The surface that the binder covered was made mostly of loops, flanked by strands and a little helix, and it offered aromatic and aliphatic side chains, a few charges and exposed backbone. It belonged to the PAN domain of the Arabidopsis thaliana G-type lectin S-receptor-like serine/threonine-protein kinase SD2-5.

Target sequence: CKKTKDNATLPLQLVSAGDGVDYFALGYAPPFSKKTDLDSCKEFCHNNCSCLGLFFQNSSGNCFLFDYIGSFKTSGNGGSGFVSYIKIA

Starting minibinder, 89 residues: GGLHLTPEEEQEAERKPGFREDDQVFGRDIQRAVFESKTEREFDRAYRRIWRRHRATMRRYFSPSKLRAAYEQFRENAFFLYRIVKAAQ

Backbone model:
Amino acid sequence: CKKTKDNATLPLQLVSAGDGVDYFALGYAPPFSKKTDLDSCKEFCHNNCSCLGLFFQNSSGNCFLFDYIGSFKTSGNGGSGFVSYIKIA
Amino acid sequence: GGLHLTPEEEQEAERKPGFREDDQVFGRDIQRAVFESKTEREFDRAYRRIWRRHRATMRRYFSPSKLRAAYEQFRENAFFLYRIVKAAQ
């Protein structure tokens, strides 16, 4: 969605933040989509120019998209039930 | 040592009215510092300044006896994010 450099078009890329990451107050955020899959969740984030991060829960297929990534937290209980990706230039 | 919040302490904070909104403001400040800082030393200085700005707000969500643990937990989260972003750039 956004050009990242003047000299070259660098696509925004989703970089894995792993599966030991969680997000403050995630249970109070509505999912962007339910009963979906990770590839679709990634695609939703790519197609949303405001998206900077995603959390995907395999058990429910819930996909959460965020336009800010500062609420990420390193979980002390590895395997939070979510996988996460961050969109970086 | 005991410089981490327990899951129960995090959940208690997350349930309080206003937490999601206040965390978003804090998180956007962290995000800006992540992208602007060139070194971990610069980022740590920025983190301390951001925490000082938000400390009164954090007292709404964490007991006084846990504010130091909250500071360290949020710092750990912020540095985790910083390192993922910088490794990808």

All structures and effects on binding were computed, and none was checked by experiment. Each design made one substitution in the incumbent, the best binder up to that point.

The first design carried p.Gln24Ile in binder helix 2, where the glutamine had rested against target Tyr68. Predicted binding was weaker. Isoleucine still touched the ring, but binder Arg28 no longer did, and binder Gln31 lost its hydrogen bond to the backbone of target Ile69. Other contacts formed, leaving the cause unclear.

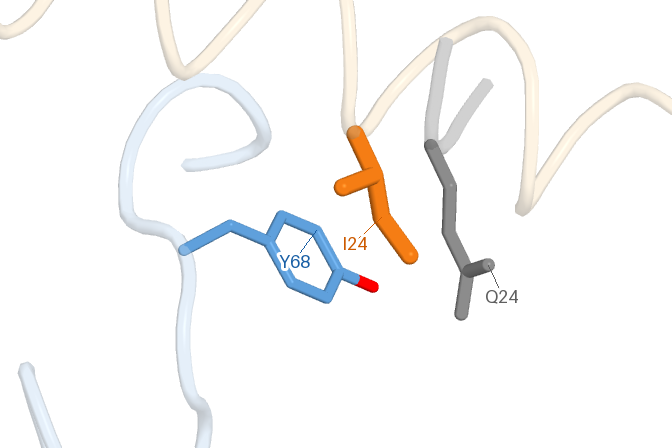
The p.Gln24Ile site, with the old side chain in gray, the new one in orange and target Tyr68 in blue. These views use one predicted model apiece and draw its polar contacts as dashes; the text follows the consensus of the predictions, so the two can differ.

In helix 4, p.Val85Phe replaced a valine that had only grazed target Ile88. The substitution was predicted to be deleterious. The binder could no longer be placed on the target with confidence, so there were no new contacts to interpret. The ring may have needed more room than the site offered.

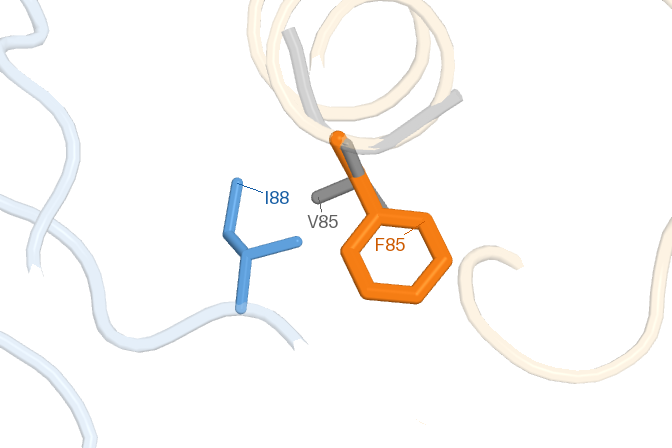
Binder p.Val85Phe beside target Ile88.

On the same helix, p.Phe80Trp enlarged a ring that had lain against target Val21 and Thr74. Predicted affinity hardly moved, and phenylalanine stayed. Tryptophan kept both partners and also reached target Ala17 and Phe72, which suggested room for a larger ring but no reward for filling it.

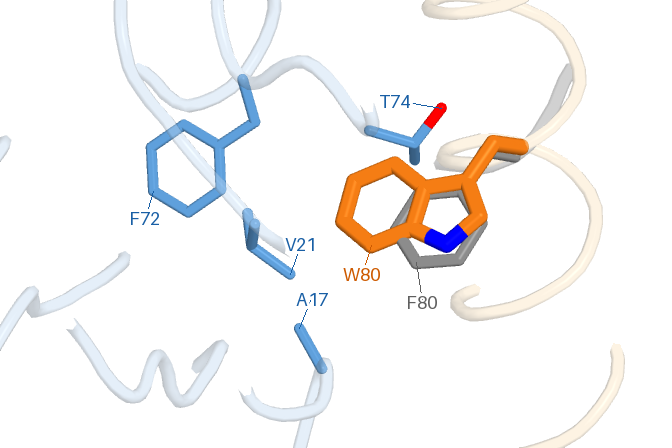
Binder p.Phe80Trp among target Ala17, Val21, Phe72 and Thr74.

With p.Gln24Arg, a positive charge replaced the glutamine next to target Tyr68. The change was predicted to be neutral and was not kept. Arginine held that contact and added a salt bridge to target Asp67, while binder Gln31 and Asn77 each lost a hydrogen bond to the target backbone. Gains and losses may have cancelled.

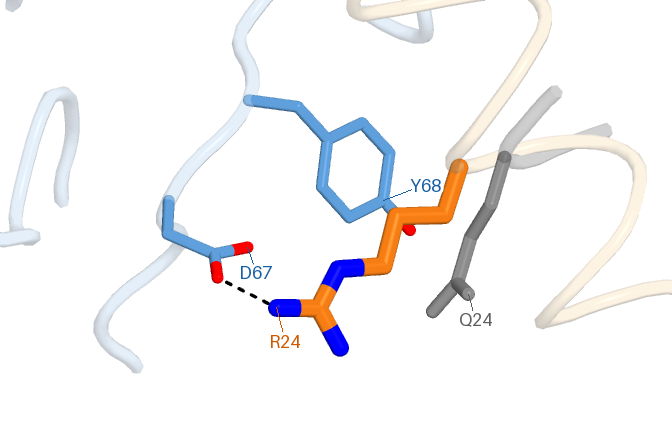
Binder p.Gln24Arg with target Asp67 and Tyr68.

The helix 2 substitution p.Gln31Asp altered a residue that had touched target Ile69 and hydrogen-bonded to its backbone. Predicted affinity rose, and this design became the incumbent. Aspartate bonded to the backbone of both Ile69 and Gly70 in the target and lay against its Tyr68 and Ile69. A carboxylate can accept hydrogen bonds from neighboring backbone NH groups, and a short side chain gives up little freedom in doing so, which probably suited this loop.

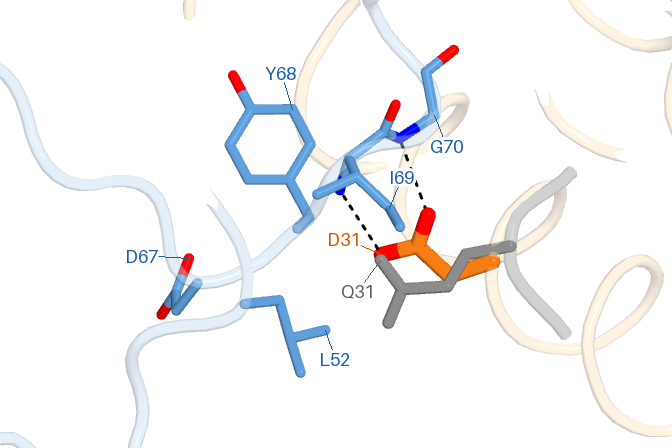
Binder p.Gln31Asp with target Leu52, Asp67, Tyr68, Ile69 and Gly70.

In helix 1, p.Glu14Leu removed a glutamate with several target partners: it had touched Phe24 and Ala25, bonded to the Ala25 backbone and formed a salt bridge with Lys73. The design was slightly inferior by the score and was dropped. Leucine retained the packing and reached target Tyr28, perhaps making up for part of the two lost polar interactions.

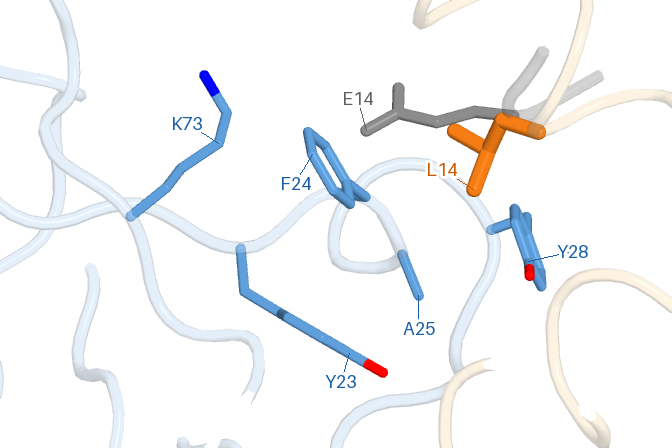
Binder p.Glu14Leu near target Tyr23, Phe24, Ala25, Tyr28 and Lys73.

Next, p.Gln24Ile was tried with Asp31 in place, the glutamine still lying against target Tyr68. Predicted binding was essentially unchanged, so the incumbent stood. Isoleucine again met the tyrosine, and this time binder Arg28 kept its own contact with it. The cost of a substitution evidently could depend on the rest of the binder.

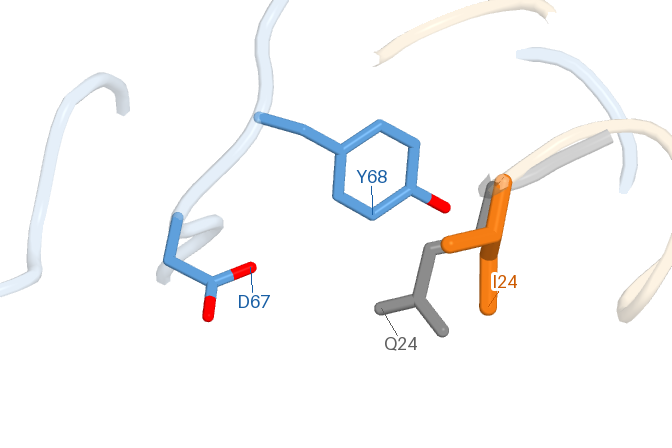
Binder p.Gln24Ile with target Asp67 and Tyr68.

The same glutamine beside target Tyr68 was then replaced through p.Gln24Arg, also in the presence of Asp31. By the model, the design was about as likely to bind as the incumbent, which remained. The salt bridge to target Asp67 formed again, while binder Phe19 and Arg20 lost contacts with target Ala25. In neither setting did the extra charge pair bring a net gain.

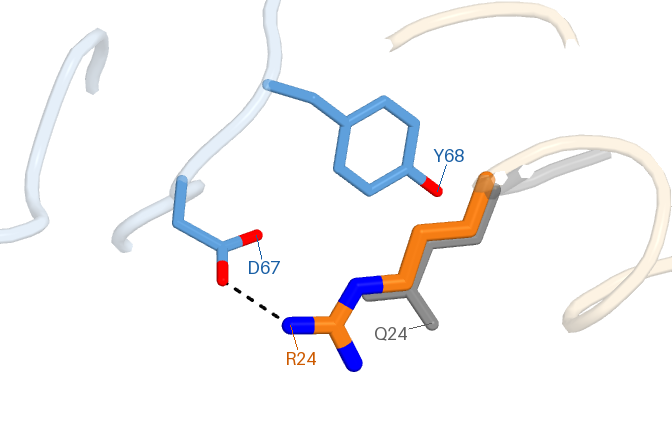
Target Asp67 and Tyr68 beside binder p.Gln24Arg.

The substitution p.Asp31Ser exchanged the carboxylate that had bonded to the backbone of target Ile69 and Gly70 for a hydroxyl. Predicted binding was probably weaker, and aspartate was retained. Serine kept only the bond to Ile69 and gave up the packing on target Tyr68 and Ile69. Both glutamine and serine had thus made a single backbone bond, consistent with aspartate's advantage coming from engaging two loop residues.

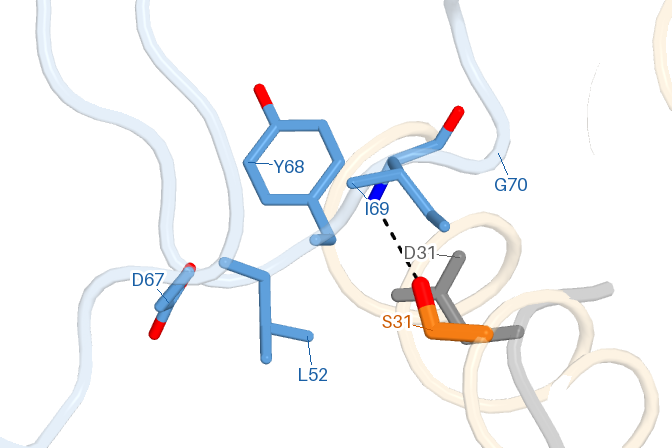
Binder p.Asp31Ser with target Leu52, Asp67, Tyr68, Ile69 and Gly70.

Earlier in helix 2, p.Asp23Gln lengthened and neutralized a residue hydrogen-bonded to target Ser71. It was predicted to be neutral and was left behind. Glutamine preserved that bond, added another to Ser71 involving backbone, and touched target Phe24. A negative charge therefore seemed dispensable here.

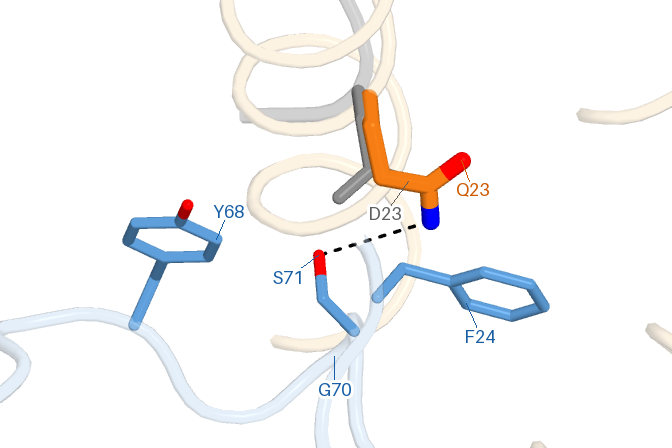
Binder p.Asp23Gln among target Phe24, Tyr68, Gly70 and Ser71.

With p.Phe80Ser, a small polar group took the place of the ring covering target Val21 and Thr74. Predicted affinity fell, and the incumbent held. Serine touched and hydrogen-bonded to Thr74 but did not reach Val21, and the salt bridge from binder Glu14 to target Lys73 also disappeared. Since tryptophan had been tolerated, this position probably needed a broad nonpolar surface that one hydrogen bond could not replace.

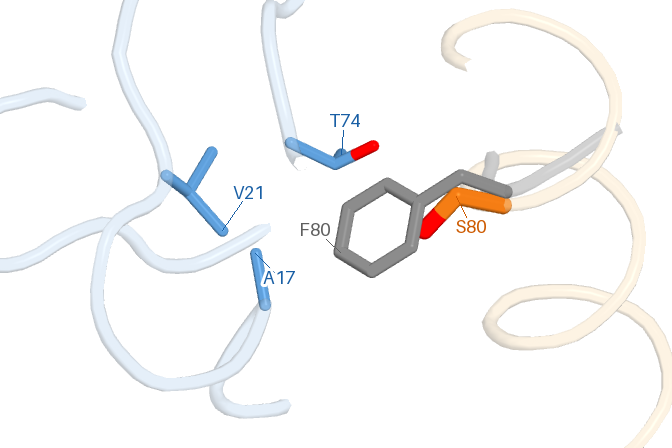
Binder p.Phe80Ser facing target Ala17, Val21 and Thr74.

Another ring, which had leaned from helix 2 onto target Ile69, was removed by p.Phe35Val. The design was level with the incumbent by the score and was not adopted. Valine made no lasting contact with the target, so the phenylalanine's contact had apparently contributed little.

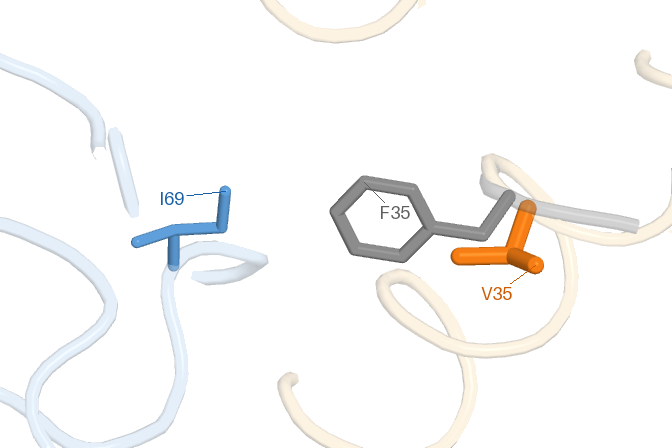
Binder p.Phe35Val near target Ile69.

In helix 4, p.Phe74Arg put a charged side chain where a ring had met target Phe24. The substitution was predicted to be beneficial and joined Asp31 in the incumbent. Arginine still lay against Phe24, and the only added contact was between binder Asn77 and target Phe72. Arginine can pair with an aromatic ring while remaining comfortable in water, but the contacts alone did not explain the gain.

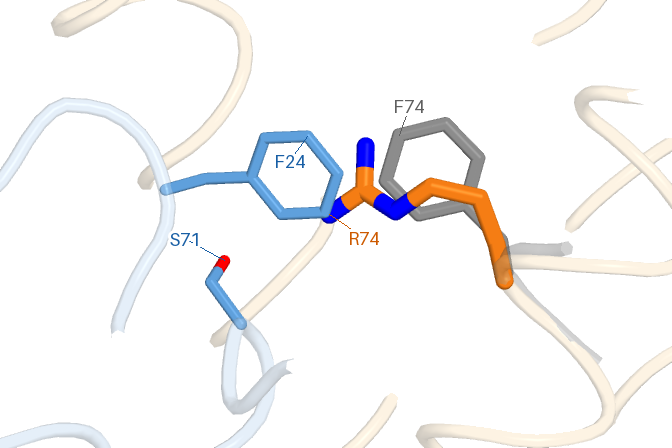
Binder p.Phe74Arg with target Phe24 and Ser71.

In the binder's N-terminal loop, p.Gly2Pro changed a residue that had no stable partner on the target. By the model, this design was more likely to bind, and it became the incumbent. Proline also stayed clear of the target, but binder Arg74 gained a hydrogen bond to the backbone of target Gly70, binder Glu10 settled against target Lys73, and binder Asp23 met target Phe24. Some helix 4 packing was lost. Proline restricts the backbone, so an indirect effect on the pose was plausible, though unproven.

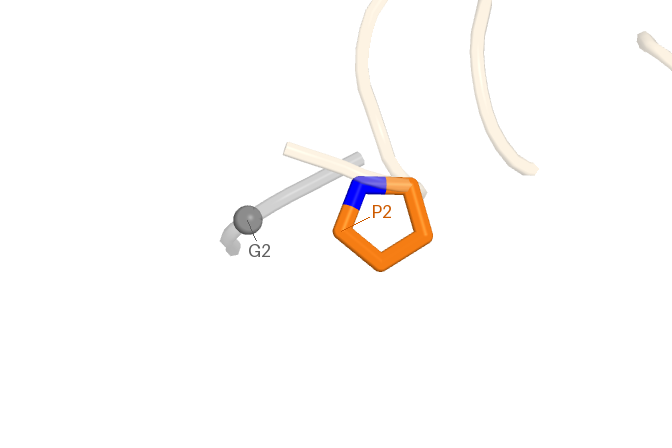
Binder p.Gly2Pro, with the old binder laid onto the new pose and no target residue near enough to draw.

The substitution p.Ile84Val trimmed one carbon from a helix 4 residue that had touched target Ala17. Predicted affinity stayed about the same, and isoleucine remained. Valine only brushed target Ser16 and Ile86, while binder Ala88 regained contact with target Ile88. Small adjustments of this kind may have absorbed the loss.

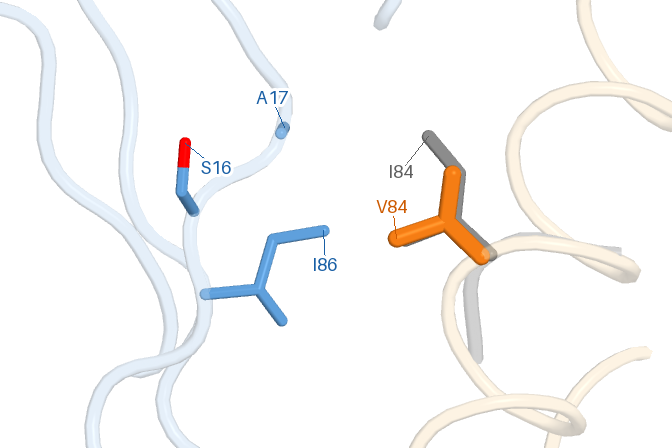
Binder p.Ile84Val with target Ser16, Ala17 and Ile86.

Back in the N-terminal loop, p.Leu3Pro replaced a leucine that had made no persistent target contact. The design was inferior by the score and was discarded. The new proline found no partner either, and the three contacts that had arrived with Pro2 vanished, although others formed. Any benefit from restricting this loop seemed specific to the position.

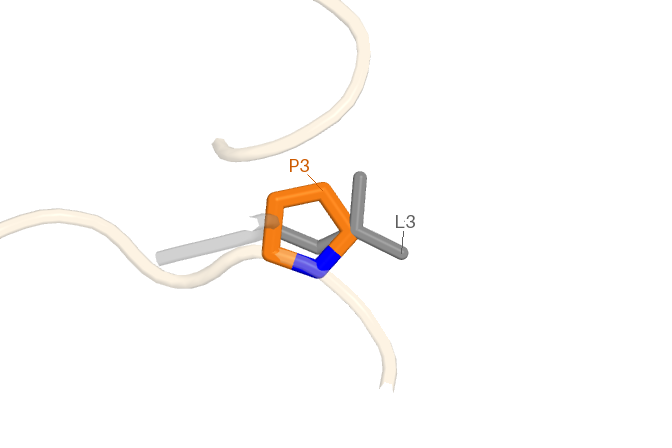
Binder p.Leu3Pro, with no target residue close enough to show.

The substitution p.Arg74Phe restored the starting residue where arginine had touched target Phe24 and bonded to the backbone of target Gly70. Predicted binding was weaker, so arginine stayed. Phenylalanine kept the Phe24 contact but lost the hydrogen bond. Arginine was thus preferred both with and without Pro2, and because the bond had appeared only with Pro2, it was probably just part of the reason.

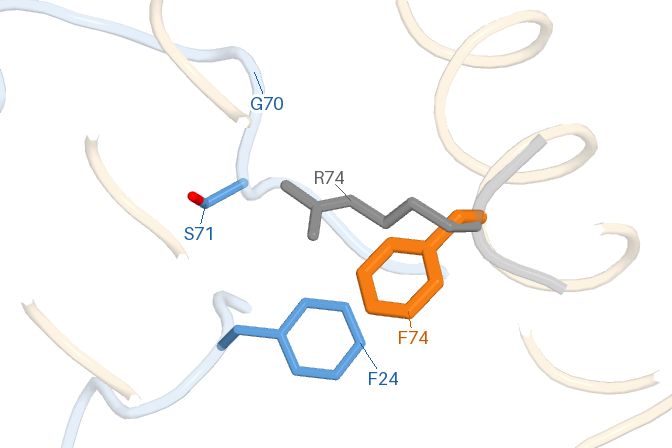
Binder p.Arg74Phe with target Phe24, Gly70 and Ser71.

The best design overall combined p.Gly2Pro, p.Gln31Asp and p.Phe74Arg. It was far superior to the starting binder by the score, and its interface was predicted with confidence.

Final sequence: GPLHLTPEEEQEAERKPGFREDDQVFGRDIDRAVFESKTEREFDRAYRRIWRRHRATMRRYFSPSKLRAAYEQRRENAFFLYRIVKAAQ

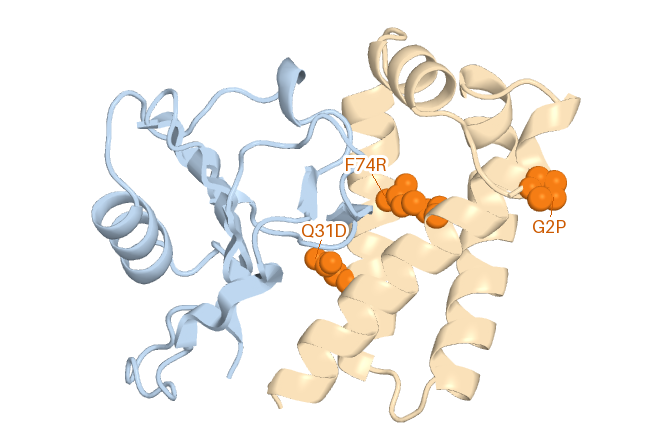
The final complex, with the target in pale blue, the binder in pale orange and the side chains that differ from the start as orange spheres.

Against this target, the predictions favored aspartate at binder position 31 to engage the backbone of target Ile69 and Gly70, arginine over phenylalanine at 74 beside target Phe24, and a large aromatic side chain at 80 over target Val21 and Thr74. They mildly preferred glutamate to leucine at 14, near target Lys73, and favored proline at 2, away from the interface. Binder positions 23, 35 and 84 tolerated the alternatives tried, as did 24 once Asp31 was present. The predictions argued against serine at 80 and probably at 31, phenylalanine at 85 and proline at 3, and extra contacts alone were a poor guide to stronger predicted binding.